# Mutating a nanobody against a glutathione S-transferase family protein

The nanobody covered a largely helical surface of its target, a glutathione S-transferase family protein from Pseudomonadota. Hydrophobic side chains lined the helices, with charged residues, loops and the C-terminal tail alongside.

Target sequence: MIDRRIEAEGFASVMEAIRNTVAGLKDCAIAGPHSYAQIQDLIARSKQRVANFYSDLEQSLKTSAYVAGKGFSVADITTLVTIDFAINAISMPIPETAEAVKTWYAKVAARPSSQA

Starting nanobody: DVQLQESGGGLVQAGGSLRLSCAASGSIDSFLLLGWWRQAPGKEREFVARINILGIIKLADSVKGRFTISIDSAENTLALQMNRLKPEDTAVYYCFAARNRIYWGQGTQVTVSS

Folding the sequences together gives this model.
């Protein structure tokens, strides 16, 4: 449930922005066997969705140590990958006001195993 | 939906080499990110290597200089070449791929004996 919400609201939004921005993905704005042109206006809306994702994640992490509850799980990996794409591919760092997300990110990314 | 299947795991002595492969049921060129994570008994799943659609590679510090990640578009596979293996590399290795969602393989066991 929570992992699917991260995918649908966070990951999909980041991917939409990337696929409509990256020149190497011209006519490949949607993955699959068919051609789809990039749409510049979608980039701004996708980034708005990513900002909303950060806000929603912040509220969730205020009351939960990890994305899916008390322990580290695959949901945290999904979220970490999503945020790394947001930072590195579309220049959307974690908002300065998102204290719970920043704390969680530092905790997860500082693990020797994560190396985000 | 996408299926990922790892192969190439096994038992190897320290200092040896293994090559893992990950076969994808869809076109491997459709993914924005591909990579490998691993999980040792009693430990959290940890990052090993990734390669994105732009060809940018990242390796975990613990495997730099020993592991190489590559895509073979003709064979539609992701590969992990593992050289100078150490007992600490013993784990189940999982392929992952990111497109419209994140997909995980079933995992393949790698055991490095001293």
């Amino acid at each position: 449930m929570i992992d699917r919400r991260i995918e649908a609201e966070g990951f999909a939004s980041v991917m939409e922005a990337i696929r409509n921005t990256v020149a190497g993905l011209k006519d490949c704005a949607i993955a699959g066997p068919h051609s789809y042109a990039q749409i510049q206006d979608l980039i701004a809306r996708s980034k708005q969705r990513v900002a909303n994702f950060y806000s929603d994640l912040e509220q969730s992490l205020k009351t939960s140590a990890y994305v899916a509850g008390k322990g580290f799980s695959v949901a945290d990996i999904t979220t970490l990958v999503t945020i790394d794409f947001a930072i590195n591919a579309i220049s959307m760092p974690i908002p300065e006001t998102a204290e719970a997300v920043k704390t969680w990110y530092a905790k997860v990314a500082a693990r020797p195993s994560s190396q985000a | 939906d996408v299926q990922l299947q790892e192969s190439g795991g096994g038992l190897v002595q320290a200092g040896g080499s293994l090559r893992l492969s990950c076969a994808a049921s869809g076109s491997i060129d459709s993914f924005l990110l591909l990579g490998w994570w691993r999980q040792a008994p009693g430990k959290e799943r940890e990052f090993v290597a990734r390669i994105n659609i732009l060809g940018i590679i990242k390796l975990a510090d613990s495997v730099k200089g020993r592991f190489t990640i590559s895509i073979d578009s003709a064979e539609n596979t992701l590969a992990l070449q593992m050289n100078r293996l150490k007992p600490e590399d013993t784990a189940v290795y999982y392929c992952f791929a990111a497109r419209n969602r994140i997909y995980w393989g079933q995992g393949t066991q790698v055991t490095v004996s001293s």

Residues are numbered sequentially along each chain, not by an antibody scheme. All structures and binding outcomes were computed predictions, with nothing measured experimentally. Each trial mutated the working design, meaning the best one so far.

## Trial 1: L59→H

Binder L59, in CDR2, grazed target Q115. With L59→H present, the predicted hold on the target stayed about the same, and the mutation was dropped. Histidine found no steady partner, suggesting that this peripheral position contributed little.

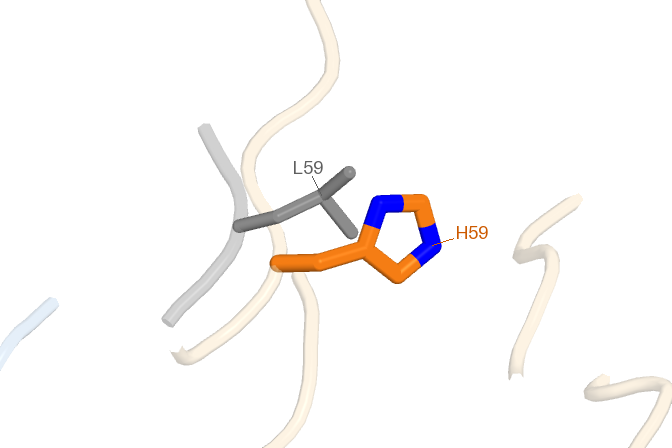
L59→H, with the old side chain gray and the new one orange; target residues, blue in close-ups, were too distant to draw here. Only one of the repeated predictions is pictured each time, with dashes for its possible hydrogen bonds; the text follows the consensus of the predictions, so the two can differ.

## Trial 2: I102→L

Binder I102, in CDR3, rested against target F11, T78 and V81. Carrying I102→L, the binder was essentially unchanged in predicted binding, so isoleucine stayed. Leucine met the same residues, probably because it is similar in size and hydrophobicity.

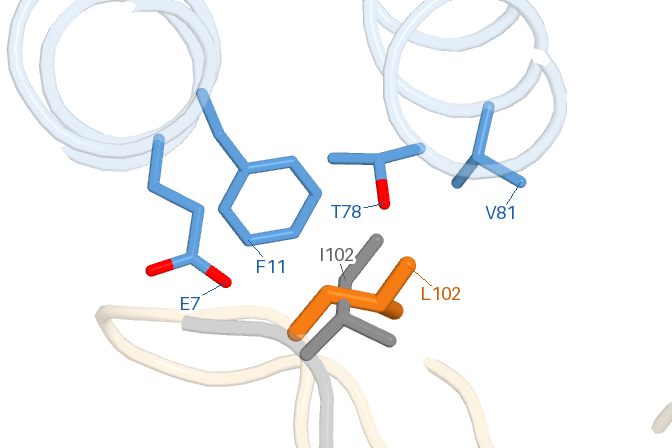
I102→L beside target E7, F11, T78 and V81.

## Trial 3: S30→Q

Binder S30, in CDR1, hydrogen-bonded through its backbone to target R19. S30→Q left modelled binding about the same and was not kept. Glutamine only brushed target R19 and A31, while binder K58 gained packing against target Q115, perhaps offsetting the lost bond.

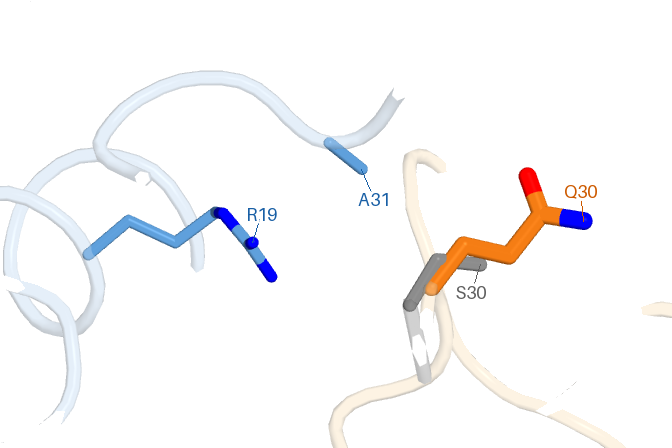
S30→Q beside target R19 and A31.

## Trial 4: L32→W, A98→I and R99→I

Binder L32, in CDR1, lay against target M15 and R19; in CDR3, A98 touched target F11 and R99 touched target A31. With L32→W, A98→I and R99→I present, the predicted hold loosened, and the set was discarded. The variant could not be placed reliably. Added bulk at 32 and 98 may have crowded the helices, but no mutation was isolated here.

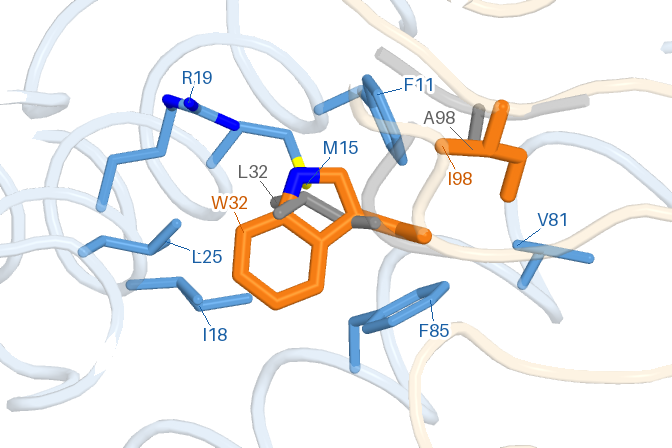
L32→W and A98→I among target F11, M15, R19 and F85.

## Trial 5: N52→D, I56→E and R99→L

Binder N52 and I56, in CDR2, had no steady target contacts, while R99 leaned on target A31. Carrying N52→D, I56→E and R99→L, the binder roughly matched the working design in predicted binding and did not replace it. Leucine preserved the A31 contact, and neither acidic side chain engaged the target, which may explain the indifference.

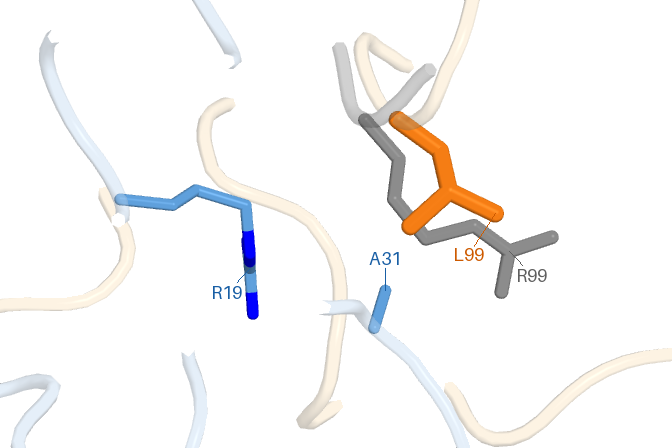
R99→L beside target R19 and A31.

## Trial 6: L32→R, L33→T and I102→G

Binder L32 contacted target M15 and R19, its CDR1 neighbor L33 met target F85, and binder I102 covered target F11, T78 and V81. Together, L32→R, L33→T and I102→G greatly weakened predicted binding and were dropped. No dependable pose emerged. Stripping hydrophobic side chains and putting a positive charge near target R19 were plausible causes, though their effects could not be separated.

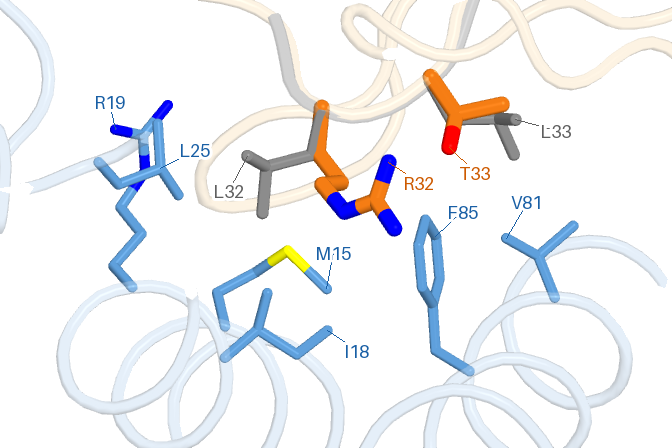
L32→R and L33→T, laid onto the earlier pose, near target M15, R19 and F85.

## Trial 7: R99→G and I102→G

Binder R99 still touched target A31, and I102 sat against target F11, T78 and V81. With R99→G and I102→G present, the predicted hold tightened greatly, and this became the working design.

The glycines made only light contact, G99 with target F11 and M15, and G102 with target F11 and T78. In the binder's framework, W37 gained packing and a hydrogen bond to the backbone of target S113, while E46 moved from target S113 to P112. A slimmer, more flexible CDR3 may have let the framework settle against the tail. Neither glycine could be credited alone.

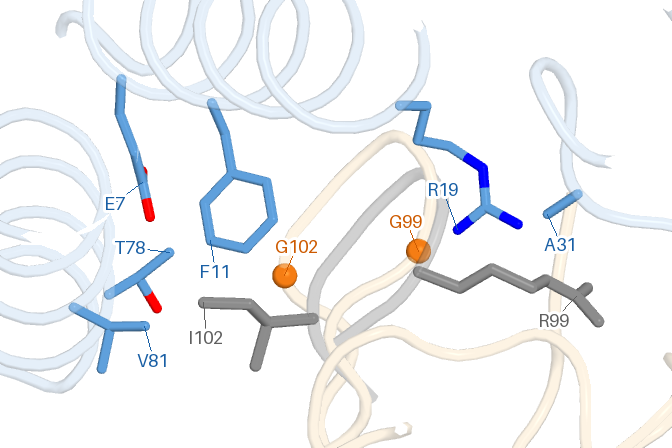
I102→G and R99→G among target F11, A31, T78 and V81.

## Trial 8: K58→L, N100→G and G102→S

Binder K58, in CDR2, skimmed target Q115 and A116; in CDR3, N100 grazed target F11 and A12, and G102 grazed target F11 and T78. Carrying K58→L, N100→G and G102→S, the binder was severely impaired in predicted binding and was set aside. Its placement was too uncertain for contacts to explain the loss.

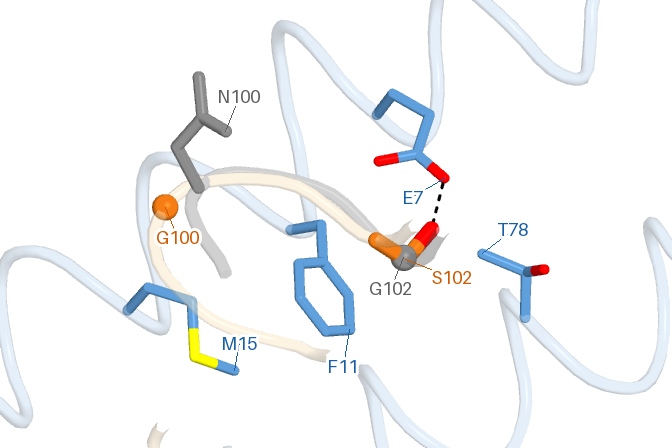
G102→S and N100→G near target E7, F11, M15 and T78.

## Trial 9: K58→I and N100→W

Binder K58 again started at the target's tail, and N100 beside target F11 and A12. K58→I with N100→W sharply weakened modelled binding, and neither was kept. There was no reliable pose to inspect; losing the lysine, adding a bulky ring to CDR3, or both could have been responsible.

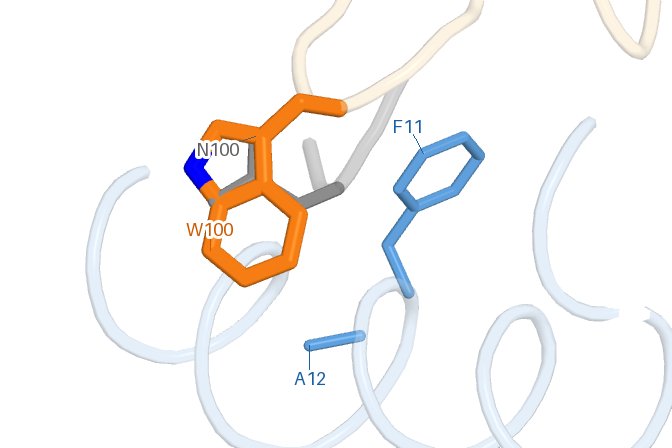
N100→W beside target F11 and A12.

## Trial 10: K58→R and N100→K

Binder K58 lightly touched target Q115 and A116, as N100 did target F11 and A12. With K58→R and N100→K present, the predicted hold loosened greatly, so the working design stood. The pose was again unresolved. Arginine preserved the charge at 58, hinting that lysine's shape mattered, but every mutation there came with one at 100.

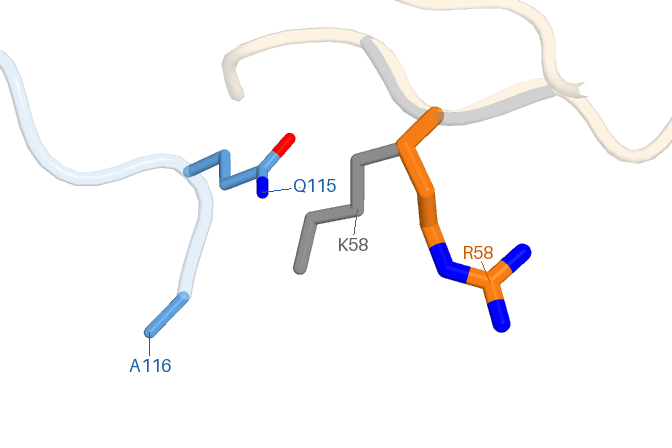
K58→R, laid onto the earlier pose, beside target Q115 and A116.

## Trial 11: L32→W

Binder L32 by now nestled among target M15, I18, R19 and F85. Carrying L32→W alone, the binder was impaired in predicted binding, and leucine stayed.

Tryptophan reached target F11, V14, M15, V81 and F85, and other binder residues gained packing. However, hydrogen bonds disappeared between binder S30 and target R19, binder R50 and target Q115, and binder W104 and target T78. The large ring probably bought hydrophobic contact at the expense of the surrounding fit.

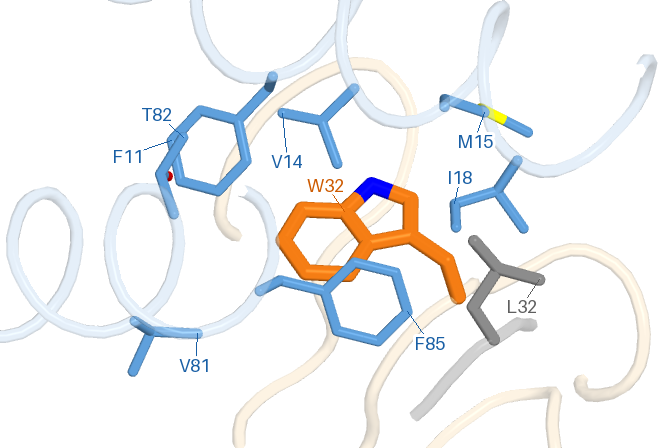
L32→W among target F11, V14, M15, I18, V81 and F85.

## Trial 12: I53→L

Binder I53, in CDR2, only just reached target L25. I53→L strengthened predicted binding and entered the working design. Leucine packed properly against L25, probably because branching farther from the backbone brought its methyl groups closer to this hydrophobic loop residue.

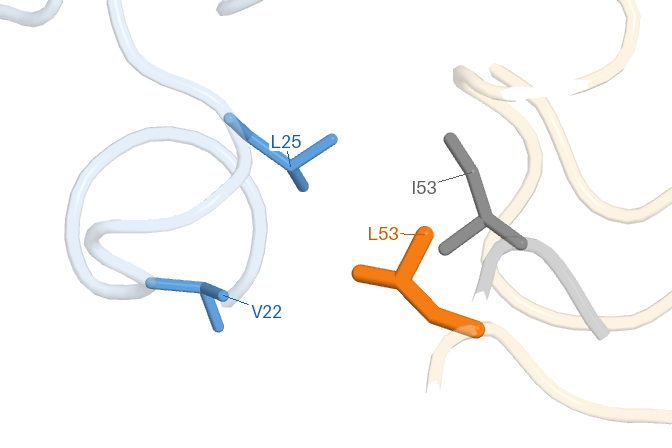
I53→L beside target V22 and L25.

## Trial 13: S30→R

Binder S30 still made its backbone hydrogen bond to target R19. With S30→R present, the predicted hold was about the same, and serine remained. Arginine kept that bond, touched target C28 and hydrogen-bonded to the backbones of target G32 and H34, while binder R45 lost contact with target V74. The cost of ordering a long, solvated side chain may have cancelled the gains.

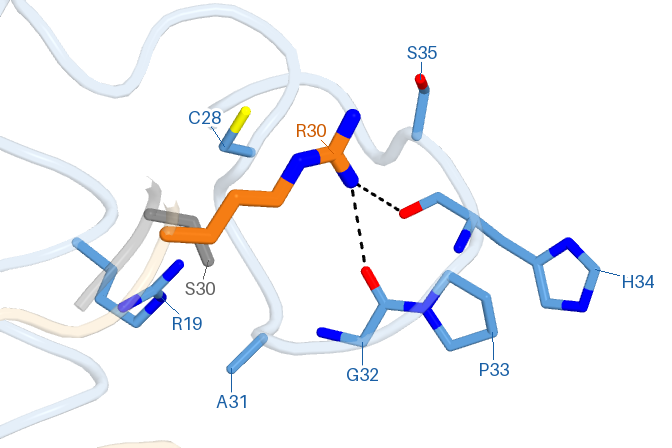
S30→R near target R19, C28, G32 and H34.

## Trial 14: S30→T and G102→A

Binder S30 offered only its backbone bond to target R19, and G102 brushed target F11 and T78. Carrying S30→T and G102→A, the binder improved in predicted binding and became the working design. Threonine kept the bond and added packing against target A31, and alanine rested on target F11, although binder R45 lost target V74. Each added methyl group may have filled a small gap, but neither was tested alone.

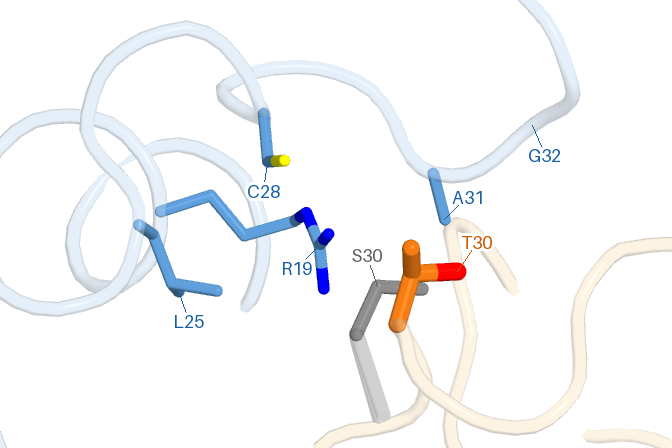
S30→T near target R19, C28 and A31.

## Trial 15: L32→S

Binder L32 was seated against target M15, I18 and F85. L32→S greatly weakened predicted binding and was discarded. Serine hydrogen-bonded to target R19 but gave up that packing. Taken with the tryptophan result, this suggested that the site suited a medium-sized hydrophobic side chain.

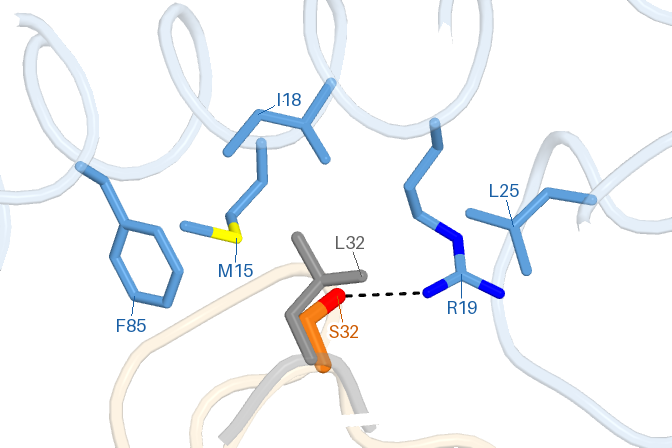
L32→S among target M15, I18, R19 and F85.

## Trial 16: N52→D, N100→R and A102→G

Binder N52 had no steady partner, N100 now touched target A31 and hydrogen-bonded to its backbone, and binder A102 met target F11. With N52→D, N100→R and A102→G present, the predicted hold tightened, and all were kept.

The pose shifted. Binder D52 lay against target F85, R100 against target F11, and the G102 backbone hydrogen-bonded to target T78. Binder T30 lost its contacts, while D29 took over the bond to target R19 and added one to the backbone of target G32. Binder L32 gained target F11 and lost I18. Arginine's long side chain may have covered F11 as glycine let the loop approach T78, but the credit belonged to the set.

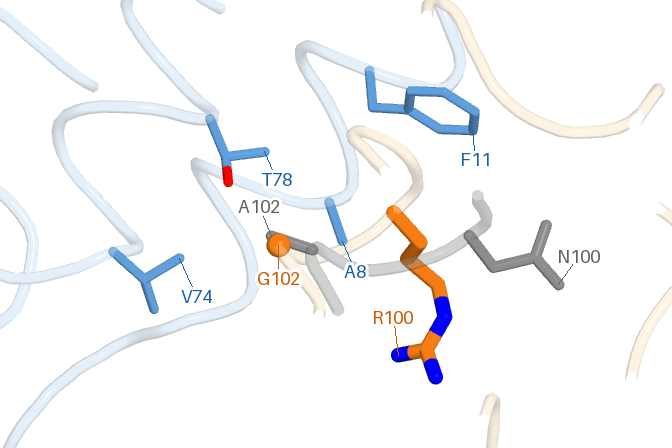
N100→R and A102→G, with the old binder laid onto the new pose, near target A8, F11, V74 and T78.

## The final design

The best design came from trial 16 and was predicted to bind far better than the start, with a confidently modelled interface. It carried S30→T, N52→D, I53→L, R99→G, N100→R and I102→G.

Final sequence: DVQLQESGGGLVQAGGSLRLSCAASGSIDTFLLLGWWRQAPGKEREFVARIDLLGIIKLADSVKGRFTISIDSAENTLALQMNRLKPEDTAVYYCFAAGRRGYWGQGTQVTVSS

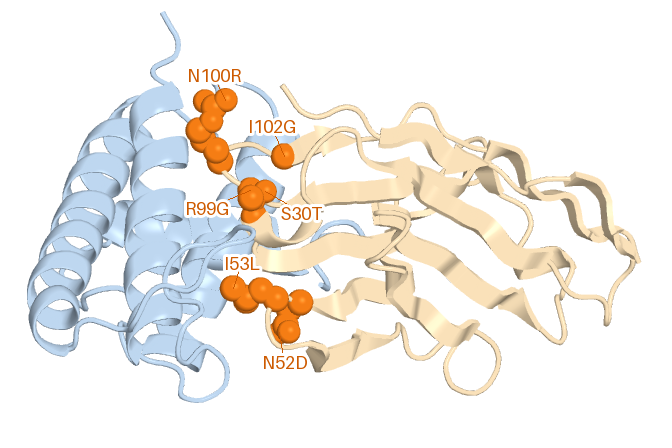
The final complex, with the target pale blue, the binder pale orange and side chains that differ from the start as orange spheres.

## What this target wanted from a binder

The predictions favored well-fitted hydrophobic cover for target F11, M15, V81 and F85. Leucine at binder 32 was central, supported by L33, L53 and A98, while binder F96 and W104 covered target V74. In CDR3 they favored glycine at 99 with glycine or alanine at 102, and, in the final combination, arginine at 100 against target F11.

At the edges, the favored designs hydrogen-bonded the CDR1 backbone to target R19. They held the target's tail through binder W37, E44 to F47, and K58, including a salt bridge from E44 to target R111.

The predictions argued against bulky or polar residues at binder 32, and against replacing K58 and N100 together. Extra contacts alone were a poor guide, since gains at one position could come with losses elsewhere.